# Nanobody variants against a bacterial DUF3037 domain-containing protein

Target, a DUF3037 domain-containing protein from bacteria: MPAPSSYDYAVIRLVPSVERGECINVGVILYCRTRRFLGVLTQLDSQRVLTLAPDIDLDAIREHLDTLMLISSGDPAVGSLSQLSQPERFHWLVSPRSTIIQISPVHSGLCTDPEAALQHLLKTMVPVTSAQAISSRSEYR

Starting nanobody, numbered sequentially along the chain: QLQLVESGGGLVQAGGSMRLSCAASRNLDNAVVGWHRQAPGKQRELVAKIFTKITAYADSVKGRFTISRDNTKNTVYLQMNSLKVEDTAVYYCAATHLVSGQVYWGQGTQVTVSS

Predicted structure:
């Protein structure tokens, strides 16, 4: 069986008001050096976001998140950032920014499949509102 | 898996216009979709690509071709204007998943530009 590989990850956060400090997790960045993997997945639940920030420009937020995904892949459409190496793109992605899109501290984990680890982290760290989730909670009555 | 089906190719006179469609069997979330072309005796080359609203074009087609996407139909379009004989090729749709890197190809559609 294959030995697990170490990975680093960070959570992408939407912070509509710095003063209130409320944030919504909207994505995950994962880097696994030994498997040469860098990926970003995002999940922008408009219902949750608009409940906390009714006046936010959702289209602008989606565009920023989409750009982060392209940077992780090294797609030439992002211009000069595509010329950076995979580790350099990871460092760029997790660098602190003073915007409403912020990045959590970097954390570490172990995996045998970094793509699966990224998908799992998205599911656990970035919950979404759904009719299925509401139905499941009624089973506690 | 993901299936891509191109349509809209055919014969057109130089200076004319044509629109290609690439219909996907499921959503194209997290995928870059591109049009490639291969003329007889030449290597396949990228023409245009799109991810959400972010686009890129080959220099040879800038200003003449426009790529667009309709998320409600899982369809990507290539509008080709001011066509030239050198645009004659088989045009292929491809989707590249940004996380896995896996590439899915359509079967291609012939575009023939006559003088």

Nothing was measured in a lab: every structure and every outcome here was a computational prediction.

## CDR2 and CDR3 side chains

Trial 1. With I54->L in CDR2, the binder was predicted to bind the target far less tightly. I54 had rested against D66 and L70 on a target helix, whereas the leucine variant could not be placed on the target with confidence. The two side chains have the same size and differ in where they branch, so the site probably depended on the shape of isoleucine as well as its hydrophobicity. The starting design remained the incumbent, the best design so far.

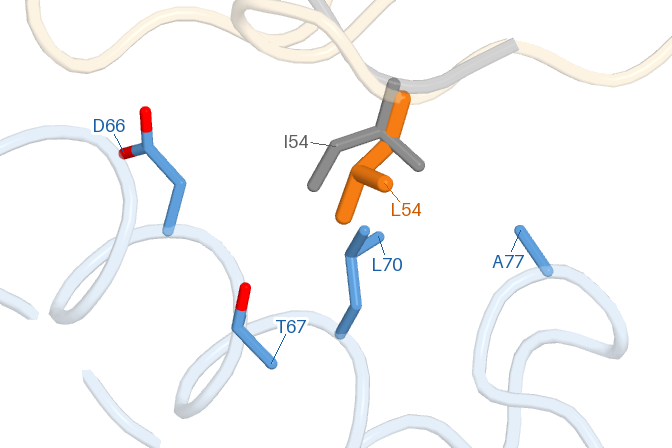
Close-up of I54->L, with the old side chain in gray, the new one in orange and target residues D66, T67, L70 and A77 in blue. The close-ups each come from a single predicted structure, whose polar contacts are dashed; the text counts only contacts that most of the models share.

Trial 2. Carrying V99->I in CDR3, the binder was modelled to bind much like the incumbent. V99 sat against target F37 and L41, both in strands, and the helical E115. Isoleucine kept these partners and also reached target L118. This largely hydrophobic patch seemed to have room for another carbon without rewarding it, and valine stayed.

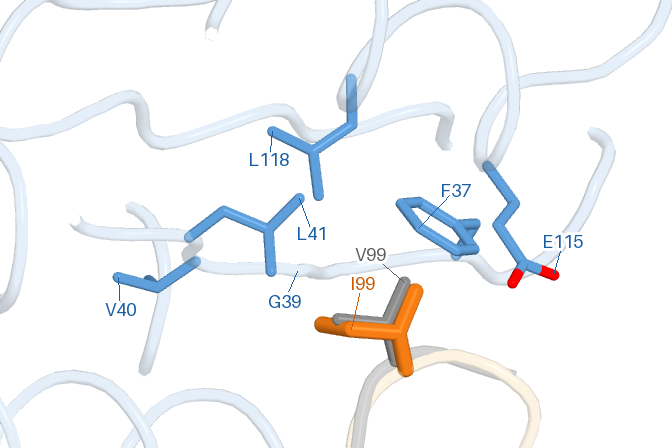
V99->I beside target F37, L41, E115 and L118.

Trial 3. Swapped into the incumbent, the A56->I replacement in CDR2 left predicted binding about the same. Alanine only grazed A77 in a target loop, and the larger isoleucine did no more. The added hydrophobic bulk apparently found nothing further to cover, and it was not kept.

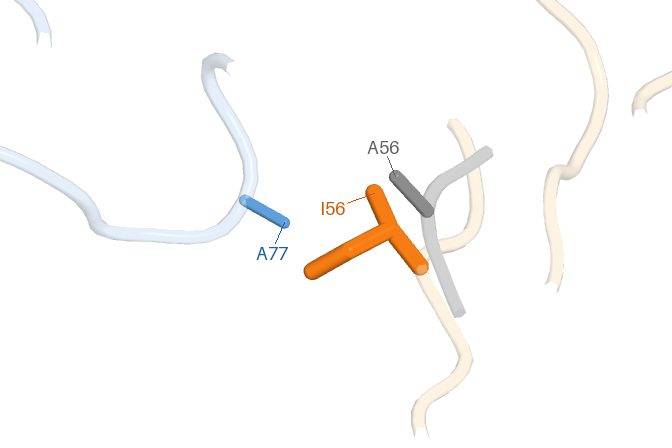
A56->I next to target A77.

Trial 4. For F51->R in CDR2, computed binding went down sharply. The phenyl ring had lain across target D66, M69 and L70, and with arginine no reliable complex emerged. Although arginine can pair with aspartate, it was probably a poor substitute for a flat, nonpolar ring over methionine and leucine. F51 was retained.

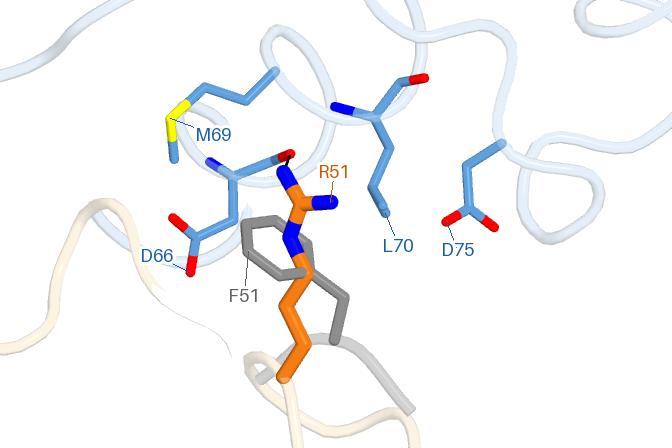
F51->R with target D66, M69, L70 and D75.

## CDR1 and the contacts near the target's C-terminus

Trial 5. With N30->W in CDR1, the binder was expected to hold the target much less tightly. N30 had leaned on target M69, but the tryptophan variant had no well-defined position on the target. Aromatic rings often sit well against methionine, so the loss suggested that this spot needed something particular to asparagine, perhaps its compact, polar shape. The incumbent stood.

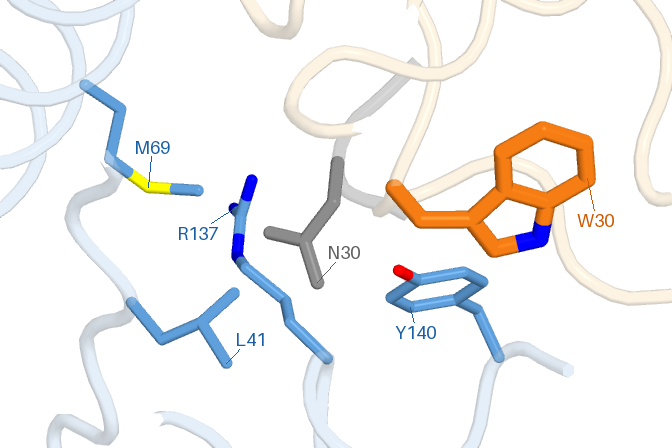
N30->W among target L41, M69, R137 and Y140.

Trial 6. Carrying V32->A in CDR1, the binder was predicted to bind better than the incumbent. Valine had brushed target L70 and D75, and alanine kept only the light touch on D75. The gains appeared elsewhere, as binder I54 reached target E63 and binder L98 reached target S73. Trimming the side chain may have let the neighbouring loops settle closer to the helix. This variant became the incumbent.

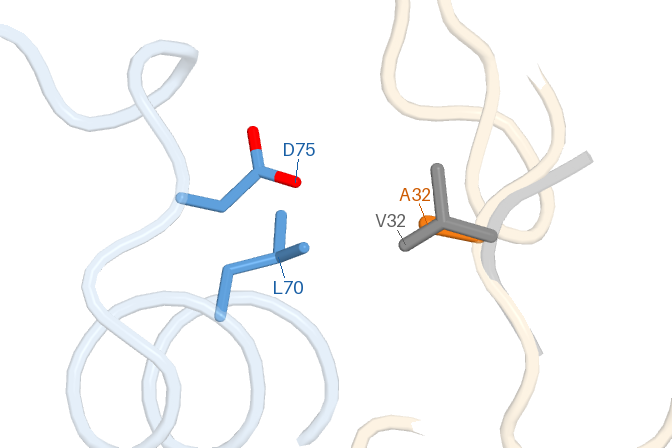
V32->A near target L70 and D75.

Trial 7. Introduced into the new incumbent, N30->I severely impaired modelled binding. Where asparagine had met target M69, isoleucine left the binding arrangement uncertain. Isoleucine is close to asparagine in size, so its branching or the loss of the polar amide was a likelier cause than bulk alone. N30 stayed.

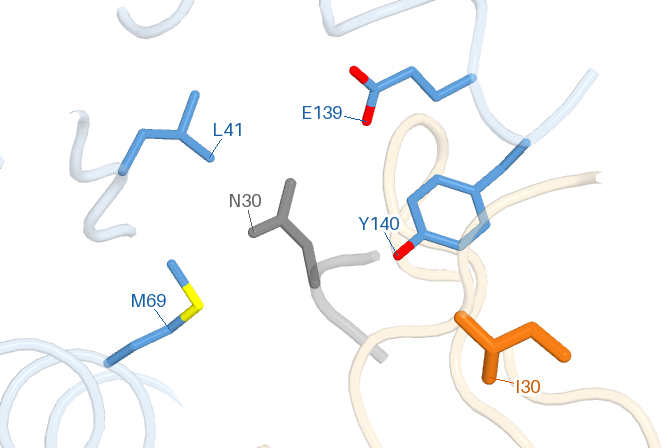
N30->I laid onto the earlier design's pose, with target L41, M69, E139 and Y140.

Trial 8. For D29->I in CDR1, predicted binding stayed roughly put. D29 had made a backbone hydrogen bond to target Y140, near the C-terminus, and isoleucine instead lay against target E139. Either the two contacts were of similar worth or neither mattered much. The replacement was not carried forward.

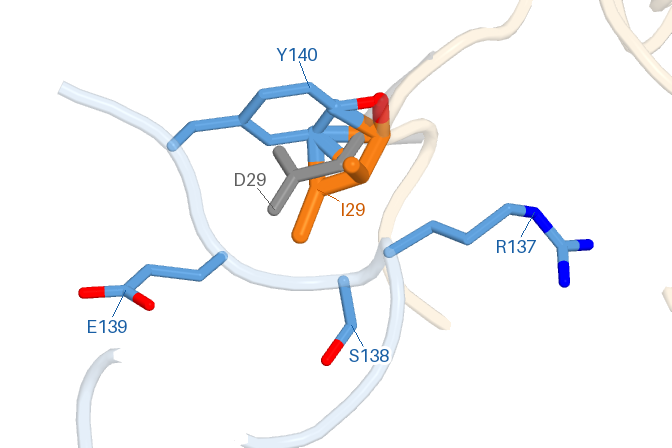
D29->I alongside target R137, S138, E139 and Y140.

Trial 9. With Y104->D in CDR3, the binder was computed to bind about as tightly as before. Tyrosine had only skimmed R141, the target's last residue, and aspartate made no lasting contact with the target. A negative charge near that arginine thus yielded no stable salt bridge, and losing the ring had little apparent cost. The incumbent kept Y104.

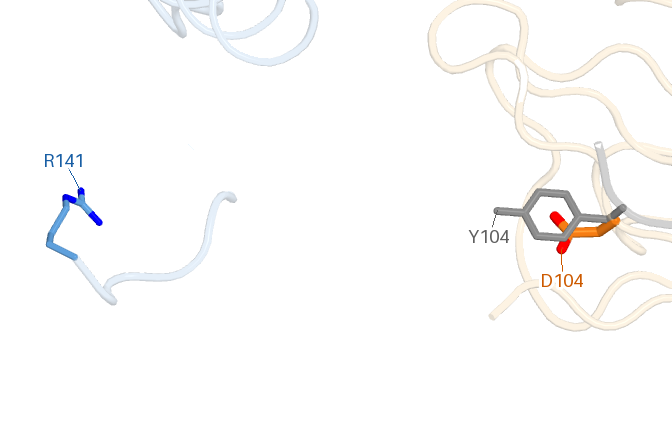
Y104->D with target R141.

Trial 10. Carrying N30->Y, the binder was predicted to bind worse than the incumbent. Tyrosine kept the contact with target M69 and added one with target L41, so the contacts alone did not explain the decline. It was milder than the losses with tryptophan and isoleucine, possibly because tyrosine has a polar tip. Asparagine still ranked above all three and was retained.

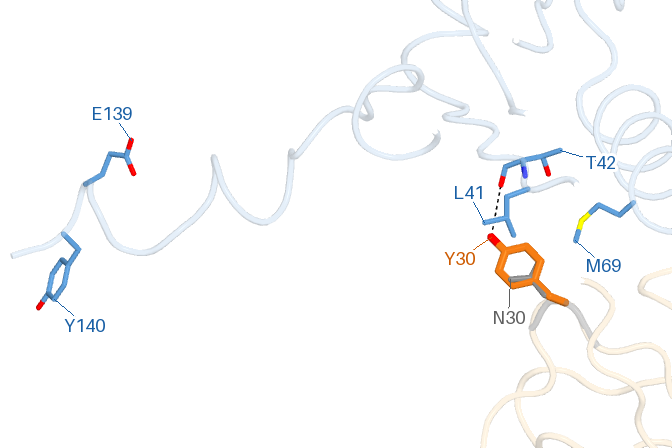
N30->Y among target L41, T42, M69, E139 and Y140.

## The central helix and the rim of the interface

Trial 11. Swapped into the incumbent, L98->Y in CDR3 greatly weakened expected binding. Leucine had nestled against target M69, L70 and S73, on the same helix that binder F51 covered. No dependable placement was found for the tyrosine variant. A longer, rigid ring ending in a hydroxyl probably could not fit the space that leucine filled, and L98 stayed.

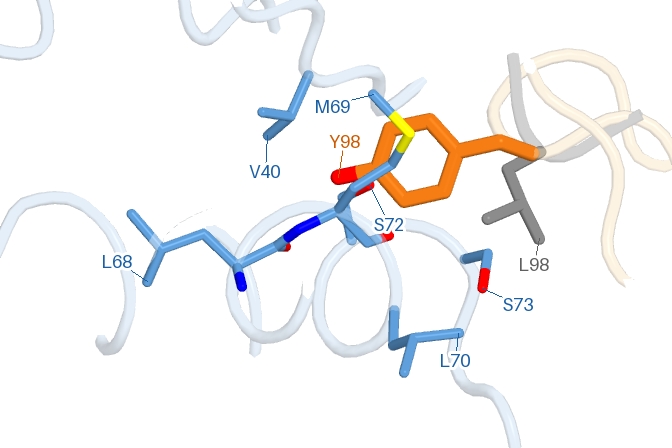
L98->Y laid onto the earlier design's pose, with target V40, L68, M69, L70, S72 and S73.

Trial 12. For H97->N in CDR3, modelled binding held about level. Histidine had rested on target Y140, while asparagine had no consistent partner on the target. As in trials 8 and 9, a contact with the target's C-terminal residues changed with little consequence, which suggested that this stretch contributed little. The incumbent was unchanged.

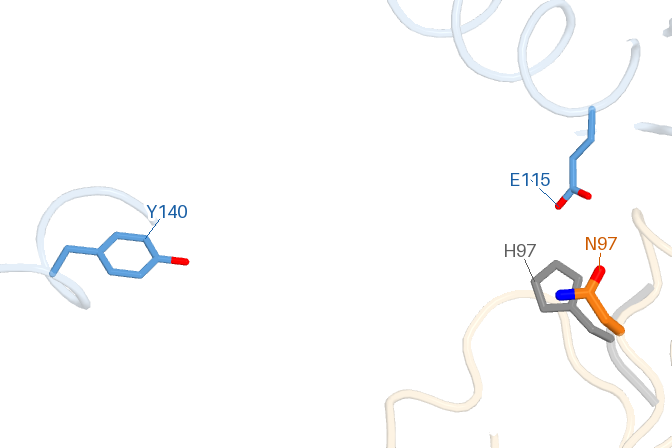
H97->N with target E115 and Y140.

Trial 13. With A31->T in CDR1, the binder was predicted to bind the target more tightly. Alanine had lain against target Y140, and threonine made no persistent target contact, so the contacts did not account for the gain. Threonine may have influenced the shape of CDR1, though that was only a conjecture. The variant became the incumbent, now holding both T31 and A32.

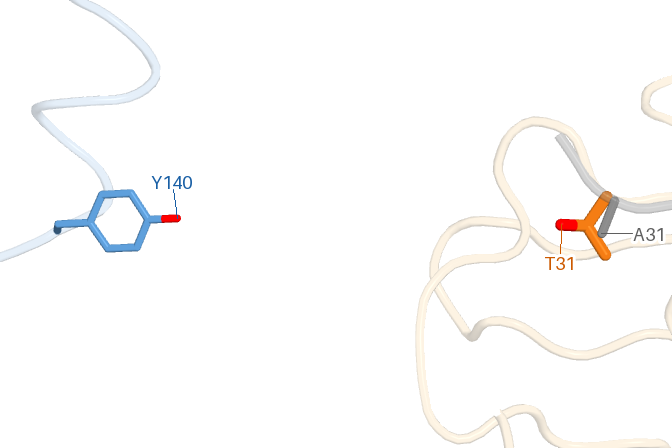
A31->T near target Y140.

Trial 14. Carrying F51->D, the binder was computed to bind far worse than the incumbent. The ring that had covered target D66, M69 and L70 was gone, and the complex could no longer be modelled with confidence. Aspartate would offer little nonpolar surface and bring a negative charge near target D66 and D75. Since arginine had also fared badly, loss of the hydrophobic ring was the likeliest shared cause. F51 stayed.

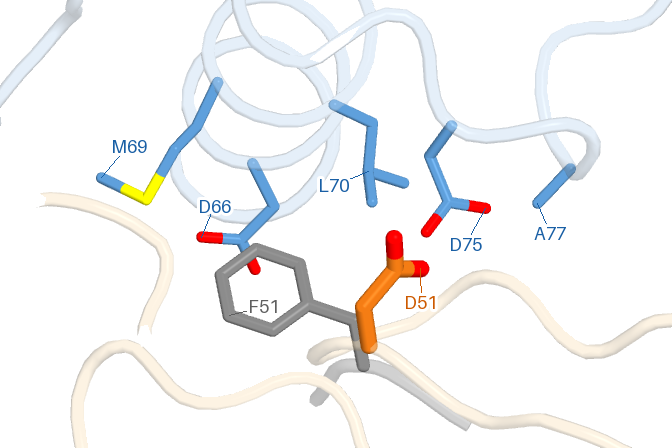
F51->D laid onto the earlier design's pose, with target D66, M69, L70, D75 and A77.

Trial 15. Placed in the incumbent, the S100->N replacement in CDR3 did not appreciably alter predicted binding. Serine had only just reached target E115, whereas asparagine lay against it and formed a hydrogen bond. Polar groups give up bonds to water when they pair, which may be why the new bond brought no clear benefit. Serine was kept.

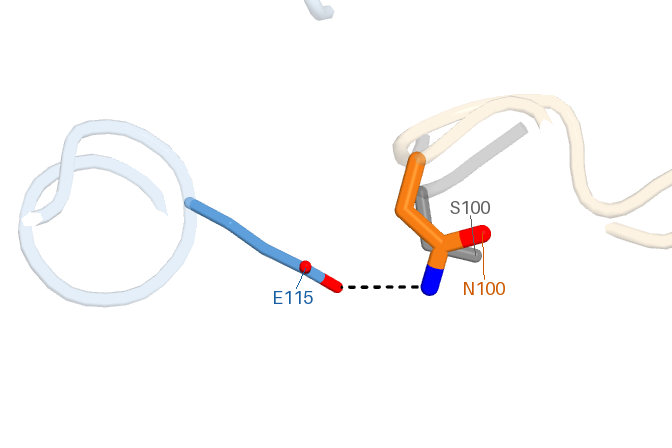
S100->N beside target E115.

## CDR2 and the target's aspartates

Trial 16. For K49->R in CDR2, predicted binding went up. Lysine had already lain against D75 in a target loop and formed a salt bridge with it. Arginine preserved both interactions and extended to target A77, while binder L98 gained a contact with target D75. The broad, flat guanidinium group probably fitted this loop better while supplying the same positive charge. R49 joined T31 and A32 in the incumbent.

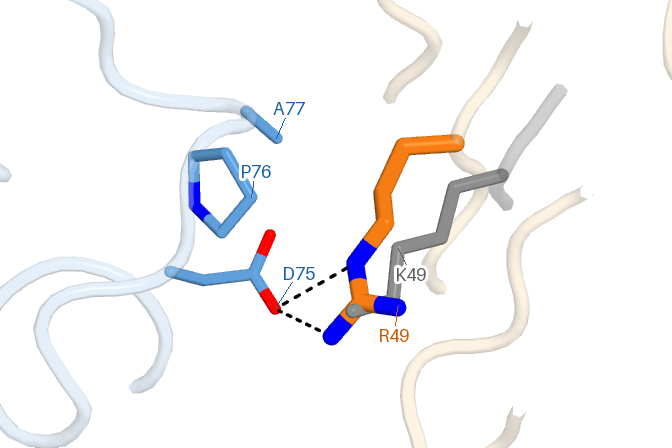
K49->R with target D75, P76 and A77.

Trial 17. With T52->H in CDR2, the binder was expected to bind about as tightly as the incumbent. Threonine sat against target D66 and hydrogen-bonded to it. Histidine did both and added a hydrogen bond to target R141, and binder K53 gained a salt bridge with target D59. The shared bond to D66 may have been what counted, with the extra polar links too peripheral to help. T52 was retained.

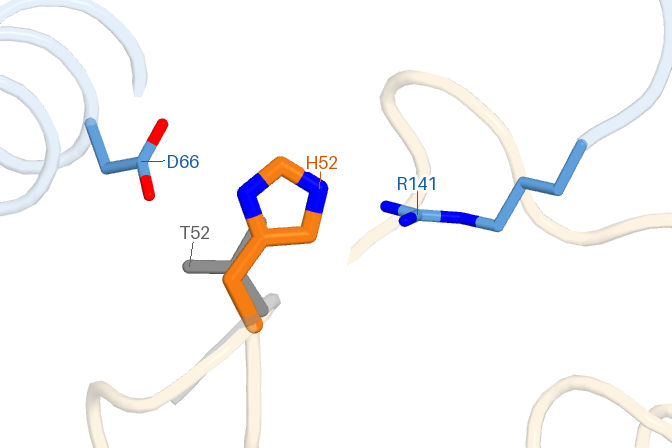
T52->H with target D66 and R141.

## The whole interface

The best design overall came from trial 16 and combined A31->T, V32->A and K49->R. It was predicted to bind far better than the starting nanobody, and its interface was modelled with confidence.

Final sequence: QLQLVESGGGLVQAGGSMRLSCAASRNLDNTAVGWHRQAPGKQRELVARIFTKITAYADSVKGRFTISRDNTKNTVYLQMNSLKVEDTAVYYCAATHLVSGQVYWGQGTQVTVSS

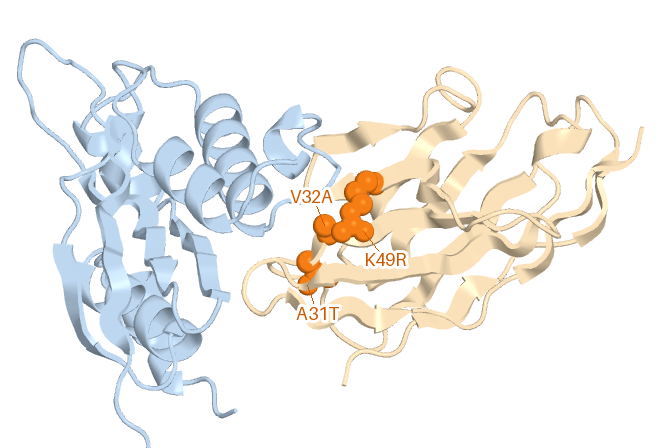
The whole final complex, with the target in pale blue, the binder in pale orange and the side chains that differ from the start as orange spheres.

The predictions favored closely fitted hydrophobic side chains on the target helix bearing D66, M69 and L70. Binder F51, I54 and L98 appeared to carry this part of the interface, with an aromatic ring at 51, a beta-branched isoleucine at 54 and a leucine at 98. Beside them, the small, polar N30 was preferred against target M69. Binder position 99 covered target F37 and L41 about equally well as valine or isoleucine.

Around that core, the favored binder met the target's aspartates with arginine at 49 for D75 and a hydrogen-bonding residue at 52, threonine or histidine, for D66. Binder A56 and the framework residue L46 also lay against the target loop, at A77 and P76 respectively. In CDR1, alanine was preferred to valine at 32 and threonine to alanine at 31, probably for indirect reasons.

The predictions argued against a charge at binder position 51, leucine at 54, tyrosine at 98, and aromatic or branched hydrophobic residues at 30. They gave little reason to add bulk at 56, a hydrogen bond at 100, or further contacts with the target's C-terminal residues.